Designing a minibinder against a DUF1877 domain-containing protein

How does a small helical protein hold on to a surface where oily side chains lie among charged ones? Covering nonpolar groups is favorable, but stripping water from a charge is costly unless a partner takes its place. That is the problem this site poses to a 75-residue minibinder. The target is a DUF1877 domain-containing protein from Cyanophyceae, possibly just one domain of it.

Target sequence: MAHKAYAFDWKAFEQDELFIILPRSLECDDVLSLVRYIQLHYAQLKDPYEGEPLDETWQEILENKDVHEYADFTLTRFYDPDRDLGIGEEWIEIDESLSECNRSILLGFPLCSKNNVFDPGRMGSYFQTPERVLDSLRNVRELKIDALESFQTLLEDCSQRRLGLYVTF

Starting binder: QTLKEEFLEFLQEMLEELEELIEEGNATEEDIEQFEEIKAELEAAEENPDDFSNSEFFNIYQLIAQLTQAVEARQ

All structures and binding effects here are predicted by computer, and none is a laboratory observation. Each variant is built on, and compared with, the best design so far, called the current lead. Mutations are always in the binder.

Q: What happens with arginine in place of Phe10, in the first helix?

A: The variant ranks far lower and is set aside. Phe10 rests against the target's Arg24, Glu27 and Cys28, while the arginine version yields no reliable bound structure. Arginine might pair with Glu27, but it probably costs a nonpolar ring and brings positive charge too near Arg24.

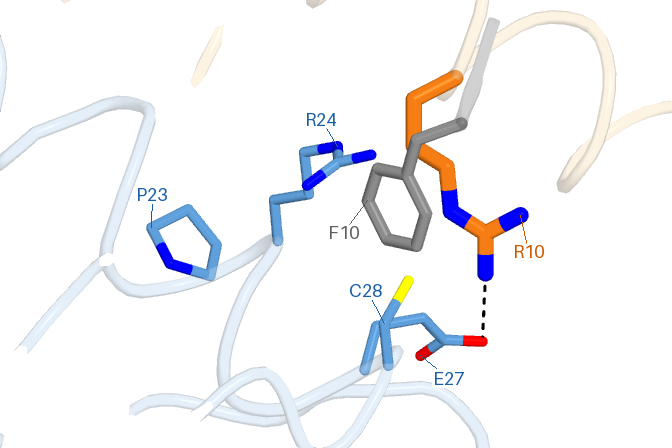
Arginine in place of Phe10 near target Pro23, Arg24, Glu27 and Cys28, with the old side chain gray, the new one orange and target residues blue. In every panel, a dashed line is a polar contact in that particular model; a bond that most other predictions lack is treated as absent in the text.

Q: What about isoleucine in place of Leu3, asparagine in place of Phe10 and histidine in place of Gln69?

A: Computed binding goes down steeply, and the complex cannot be modelled with confidence. In the current lead, Leu3 lies against the target's Glu17, Ile20 and Ile21, and Gln69, in the third helix, grazes target Ser113 and Lys114. Losing the Phe10 ring again is a plausible cause, though no mutation is tested alone here.

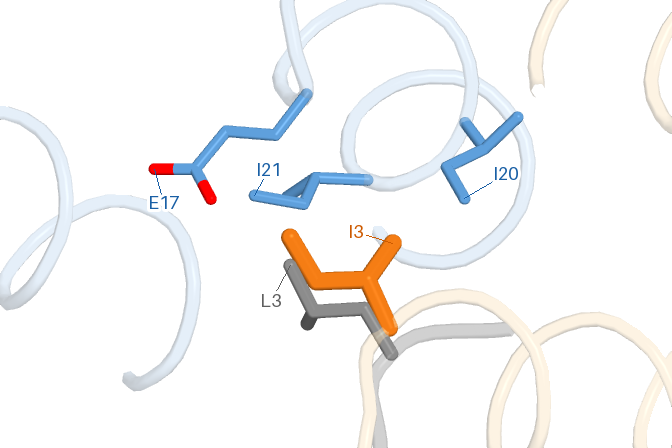
Isoleucine in place of Leu3, laid onto the earlier design's pose, beside target Glu17, Ile20 and Ile21.

Q: How does methionine fare in place of Phe58, in the third helix?

A: It ranks about level and is not kept. Methionine preserves contact with the target's Phe19 and Pro23 but misses Leu111. Elsewhere, binder Asn54 gains a hydrogen bond to the backbone of target Glu14, while binder Tyr61 lets go of target Glu27. A long, flexible nonpolar chain seems an adequate substitute for the ring.

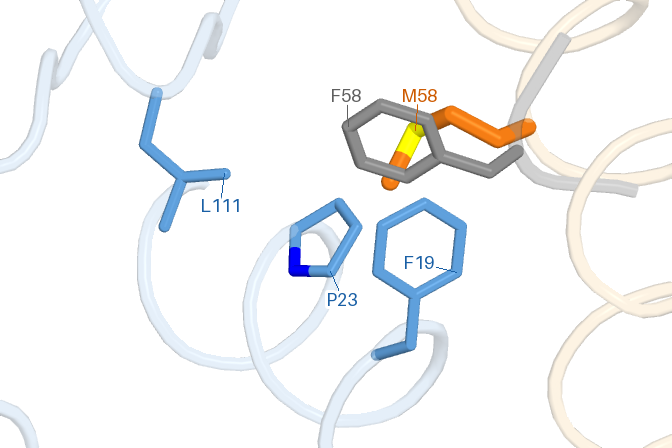
Methionine in place of Phe58, with target Phe19, Pro23 and Leu111.

Q: And isoleucine in place of Leu3, by itself?

A: This variant ranks higher and becomes the current lead. Both isomers touch the target's Glu17, Ile20 and Ile21, so the contacts do not explain the gain. The earlier triple variant's fall now seems to lie with its other mutations.

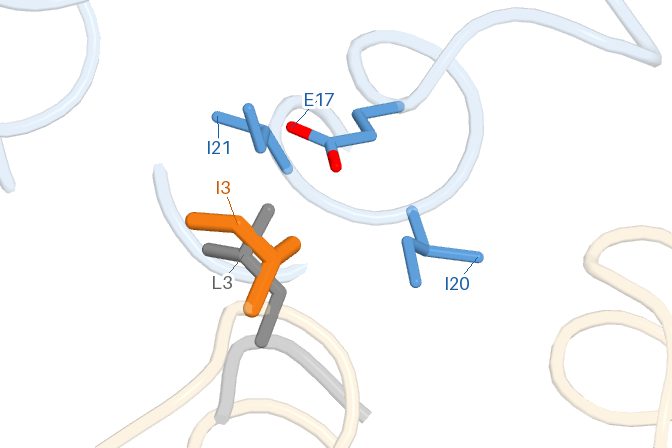
Isoleucine in place of Leu3, with target Glu17, Ile20 and Ile21.

Q: What follows from aspartate in place of Glu16, in the first helix?

A: Computed binding holds steady, and the lead stands. Neither residue makes lasting contact with the target, and the charge is unchanged.

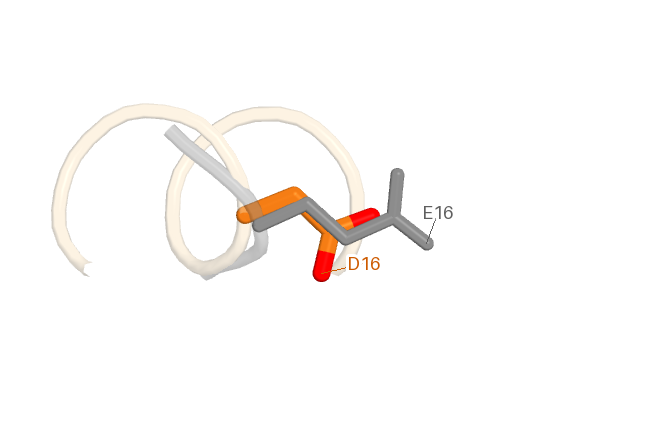
Aspartate in place of Glu16, with no target residue close enough to draw.

Q: What if we put asparagine in place of Met14, threonine in place of Ser55 and arginine in place of Gln69?

A: Computed binding goes up, and all three are carried forward. Met14 has no persistent partner in the lead, whereas Asn14 hydrogen-bonds to the target's Glu27 and Lys114. An amide suits that pair because it can both donate and accept. Thr55, like serine, only brushes target Glu14 and Phe19, and position 69 stays free. Binder Tyr61 also gains contact with target Ser113 and a hydrogen bond to the Lys114 backbone. Asn14 is an appealing explanation, but the credit belongs to the group.

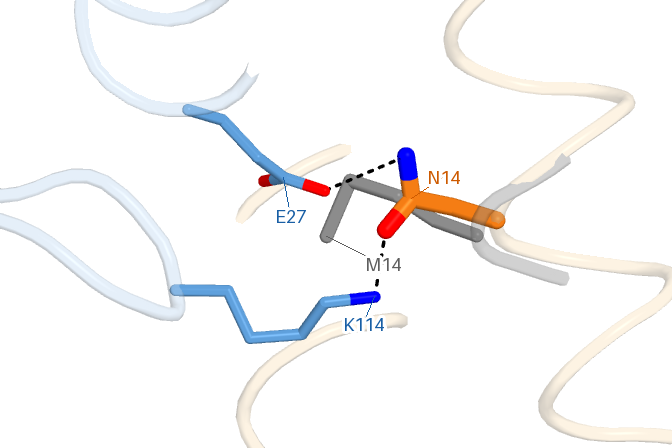
Asparagine in place of Met14, with target Glu27 and Lys114.

Q: How about tyrosine in place of Lys4, threonine in place of Phe58 and lysine in place of Ala65?

A: The design ranks much lower, with no trustworthy binding arrangement. In the lead, Lys4 skims the target's Ile20, Phe58 covers Phe19 and Pro23, and Ala65 sits against Lys114. Threonine may be too small to cover that patch, and Lys65 may repel the target's lysine; these effects cannot be separated.

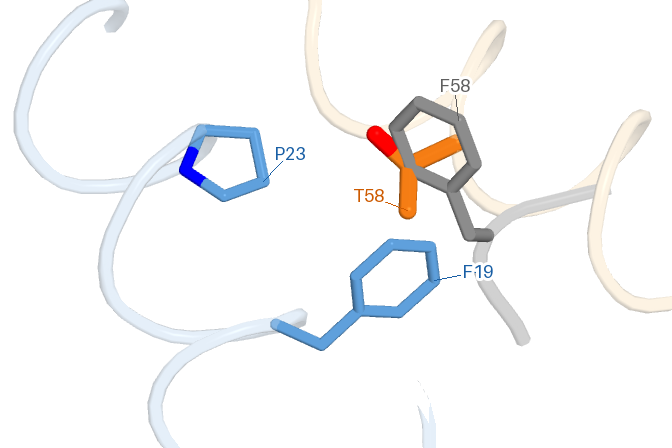
Threonine in place of Phe58, with target Phe19 and Pro23.

Q: What does isoleucine do in place of Phe57, in the third helix?

A: It ranks lower and is dropped. Phe57 has only a glancing contact with the target's Ile20, which isoleucine loses. So small a change hardly explains the result; perhaps the ring supports the binder's own fold.

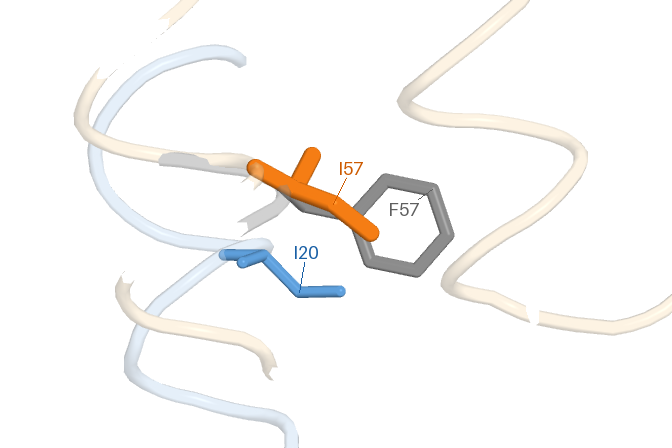
Isoleucine in place of Phe57, with target Ile20.

Q: And serine in place of Phe58?

A: Computed binding goes down. Serine still touches the target's Phe19 but no longer reaches Pro23, and binder Asn14 loses its hydrogen bond to target Glu27. Taken with the methionine result, this suggests that position 58 needs nonpolar bulk, aromatic or otherwise.

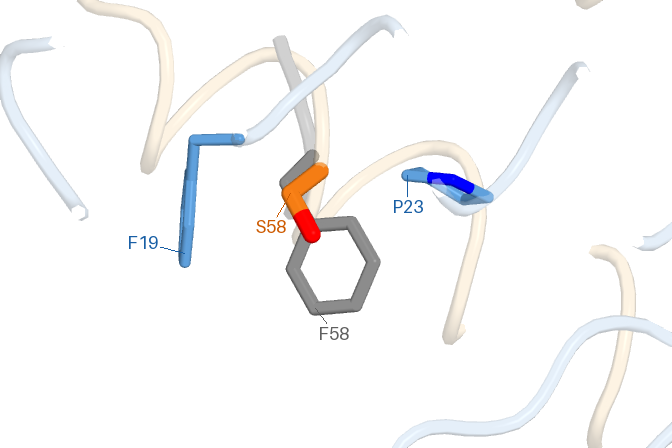
Serine in place of Phe58, with target Phe19 and Pro23.

Q: What comes of proline in place of Ile3, threonine in place of Tyr61 and isoleucine in place of Val71?

A: The variant ranks far below the lead. Pro3 gives up the target's Glu17, Ile20 and Ile21. Thr61 loses tyrosine's contacts with target Pro23 and Ser113 and its hydrogen bonds to Glu27 and the Lys114 backbone. Position 71 is out of contact either way. The binder settles differently, pulling its Phe7 off target Ile20, Pro23 and Arg24. New contacts, including a salt bridge from binder Glu43 to target Lys114, evidently do not compensate.

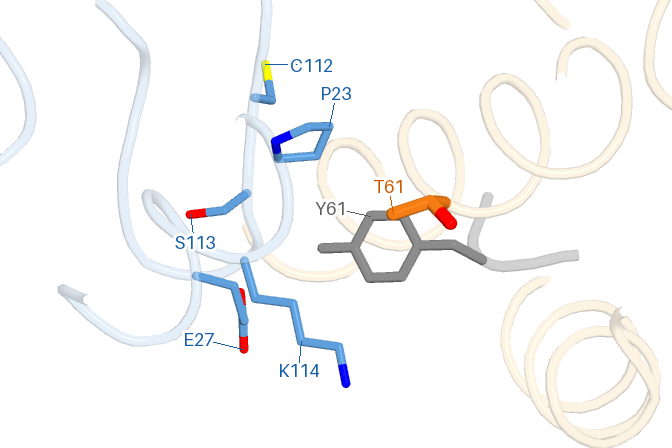
Threonine in place of Tyr61, with target Pro23, Glu27, Cys112, Ser113 and Lys114.

Q: What is the effect of arginine in place of the binder's Glu17, in the first helix?

A: Down goes computed binding, so glutamate stays. Glu17 forms a salt bridge with the target's Lys114, and arginine puts a positive charge beside that lysine. Attraction has most likely become repulsion.

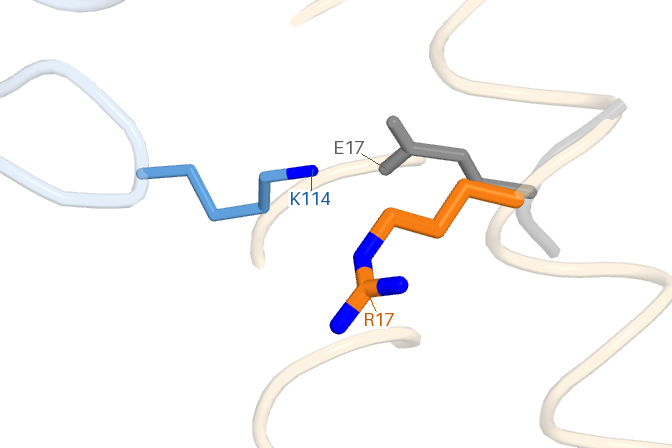
Arginine in place of binder Glu17, with target Lys114.

Q: How does phenylalanine do in place of Tyr61, in the third helix?

A: The ranking is essentially unchanged, and tyrosine remains. The ring still meets the target's Pro23 and Ser113 and now leans on Lys114. Tyrosine's hydrogen bonds disappear, as does the one from binder Asn14 to target Glu27. The ring therefore appears to matter more than the hydroxyl.

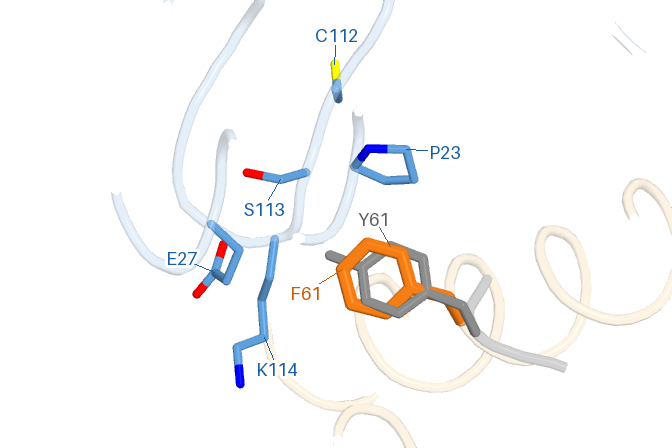
Phenylalanine in place of Tyr61, with target Pro23, Glu27, Cys112, Ser113 and Lys114.

Q: Suppose we put glutamate in place of Lys4, lysine in place of Phe7 and proline in place of Phe10?

A: Computed binding goes down sharply. None of the new residues holds the target, so the phenylalanines' coverage of Ile20, Pro23, Arg24, Glu27 and Cys28 is gone. The binder moves, its Ile3 detaches, and its Asn54 and Thr55 find new contacts around target Trp10 and Glu14. Losing both rings probably matters, and proline may also disrupt the helix.

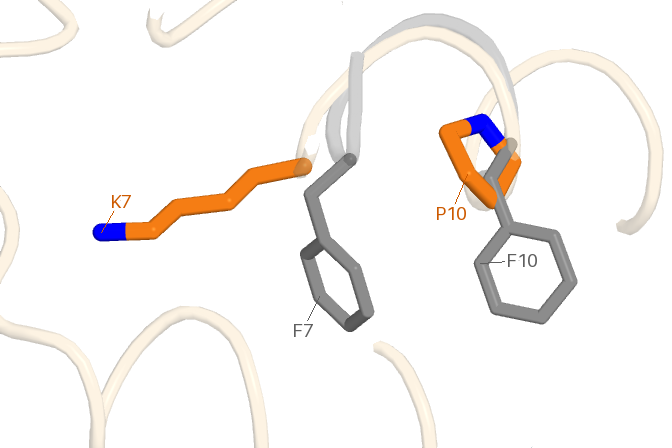
Proline in place of Phe10 and lysine in place of Phe7, with the old binder laid onto the new pose and no target residue close enough to draw.

Q: What about tryptophan in place of Tyr61?

A: It ranks higher and takes over as the current lead. Tryptophan keeps the target's Pro23 and Ser113, adds Leu111 and Cys112, and hydrogen-bonds to Glu27, though the bond to the Lys114 backbone goes. The binder repositions: its Ile3 moves to target Gln15 and Asp16, and its Glu6 meets target Ile20. The larger ring plausibly covers more of the loop while still offering a hydrogen-bond donor.

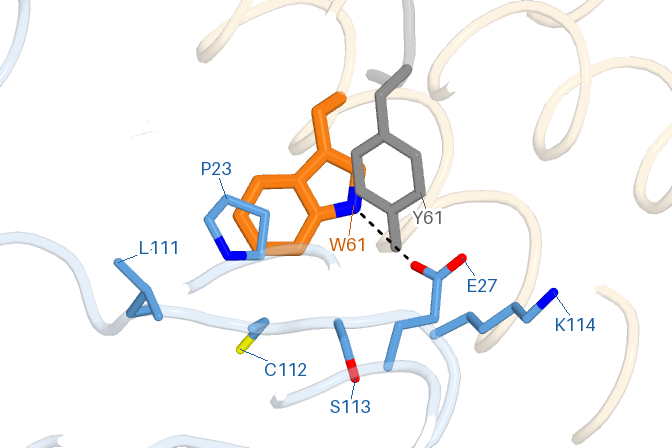
Tryptophan in place of Tyr61, with target Pro23, Glu27, Leu111, Cys112, Ser113 and Lys114.

Q: What happens with histidine in place of Asn48, arginine in place of Glu72 and leucine in place of Arg74?

A: Computed binding stays about the same, and none is kept. Loop position 48 and third-helix position 74 remain clear of the target. Where Glu72 just grazes target Lys114, Arg72 lies along it and hydrogen-bonds to its backbone and to Asn115. Binder Trp61 gains packing against target Glu27, while binder Asn14 loses its bond there. Extra contacts need not improve a design.

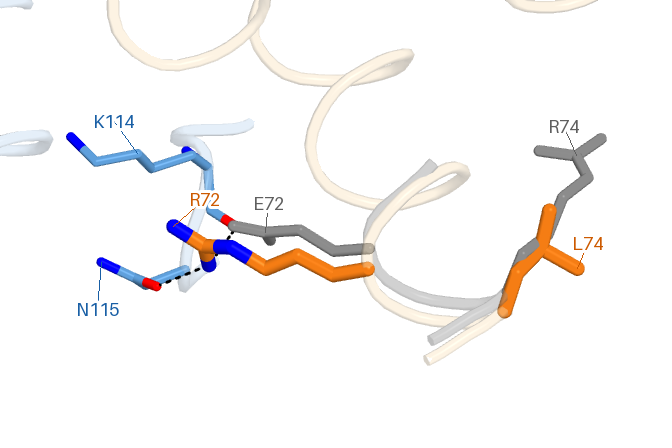
Arginine in place of Glu72 and leucine in place of Arg74, with target Lys114 and Asn115.

Q: And arginine in place of Glu37, in the second helix?

A: The variant ranks alongside the lead without replacing it. Neither side chain engages the target, which probably explains why this charge reversal matters so little.

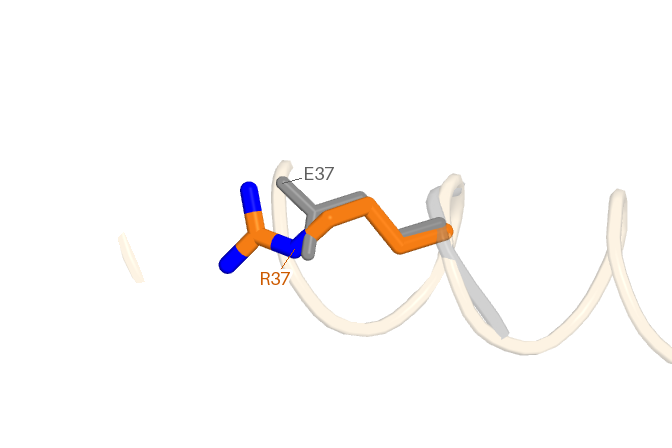
Arginine in place of Glu37, with no target residue close enough to draw.

The best design overall is thus the tryptophan variant, carrying Ile3, Asn14, Thr55, Trp61 and Arg69. It ranks far higher than the start, and its interface is predicted with confidence.

Final binder: QTIKEEFLEFLQENLEELEELIEEGNATEEDIEQFEEIKAELEAAEENPDDFSNTEFFNIWQLIAQLTRAVEARQ

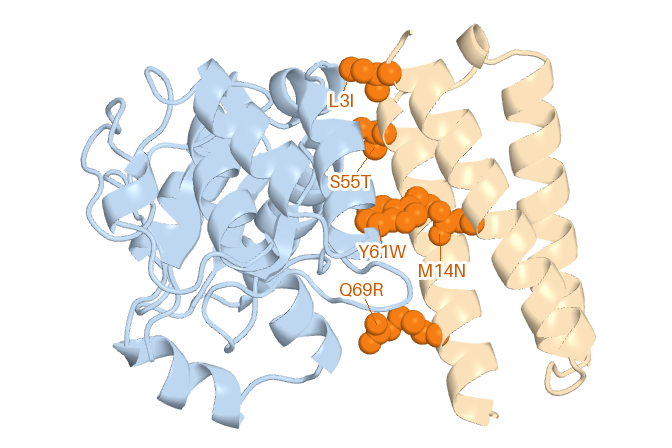
The whole final complex, with the target pale blue, the binder pale orange and side chains that differ from the start as orange spheres.

So what does this target want? The predictions favor large nonpolar side chains on the binder's first and third helices. In the final model, Phe7 and Phe10 cover the target helix from Phe19 to Glu27, and Phe58 meets target Trp10, Phe19, Phe109 and Leu111. Tryptophan is the preferred ring at 61, bridging target Pro23, Glu27 and the Leu111 to Ser113 loop. Isoleucine is favored over leucine at 3, and phenylalanine over isoleucine at 57.

Around this core, the models favor matched polar partners: binder Glu17 for target Lys114 and, though never tested alone, Glu13 for target Arg24, Asn14 for Glu27, and Asn54 and Thr55 for Glu14. They argue against a positive charge at binder position 17, a small polar residue at 58 and arginine at 10. Combinations that strip the rings from 7, 10 or 61 or put proline in the first helix are also best avoided.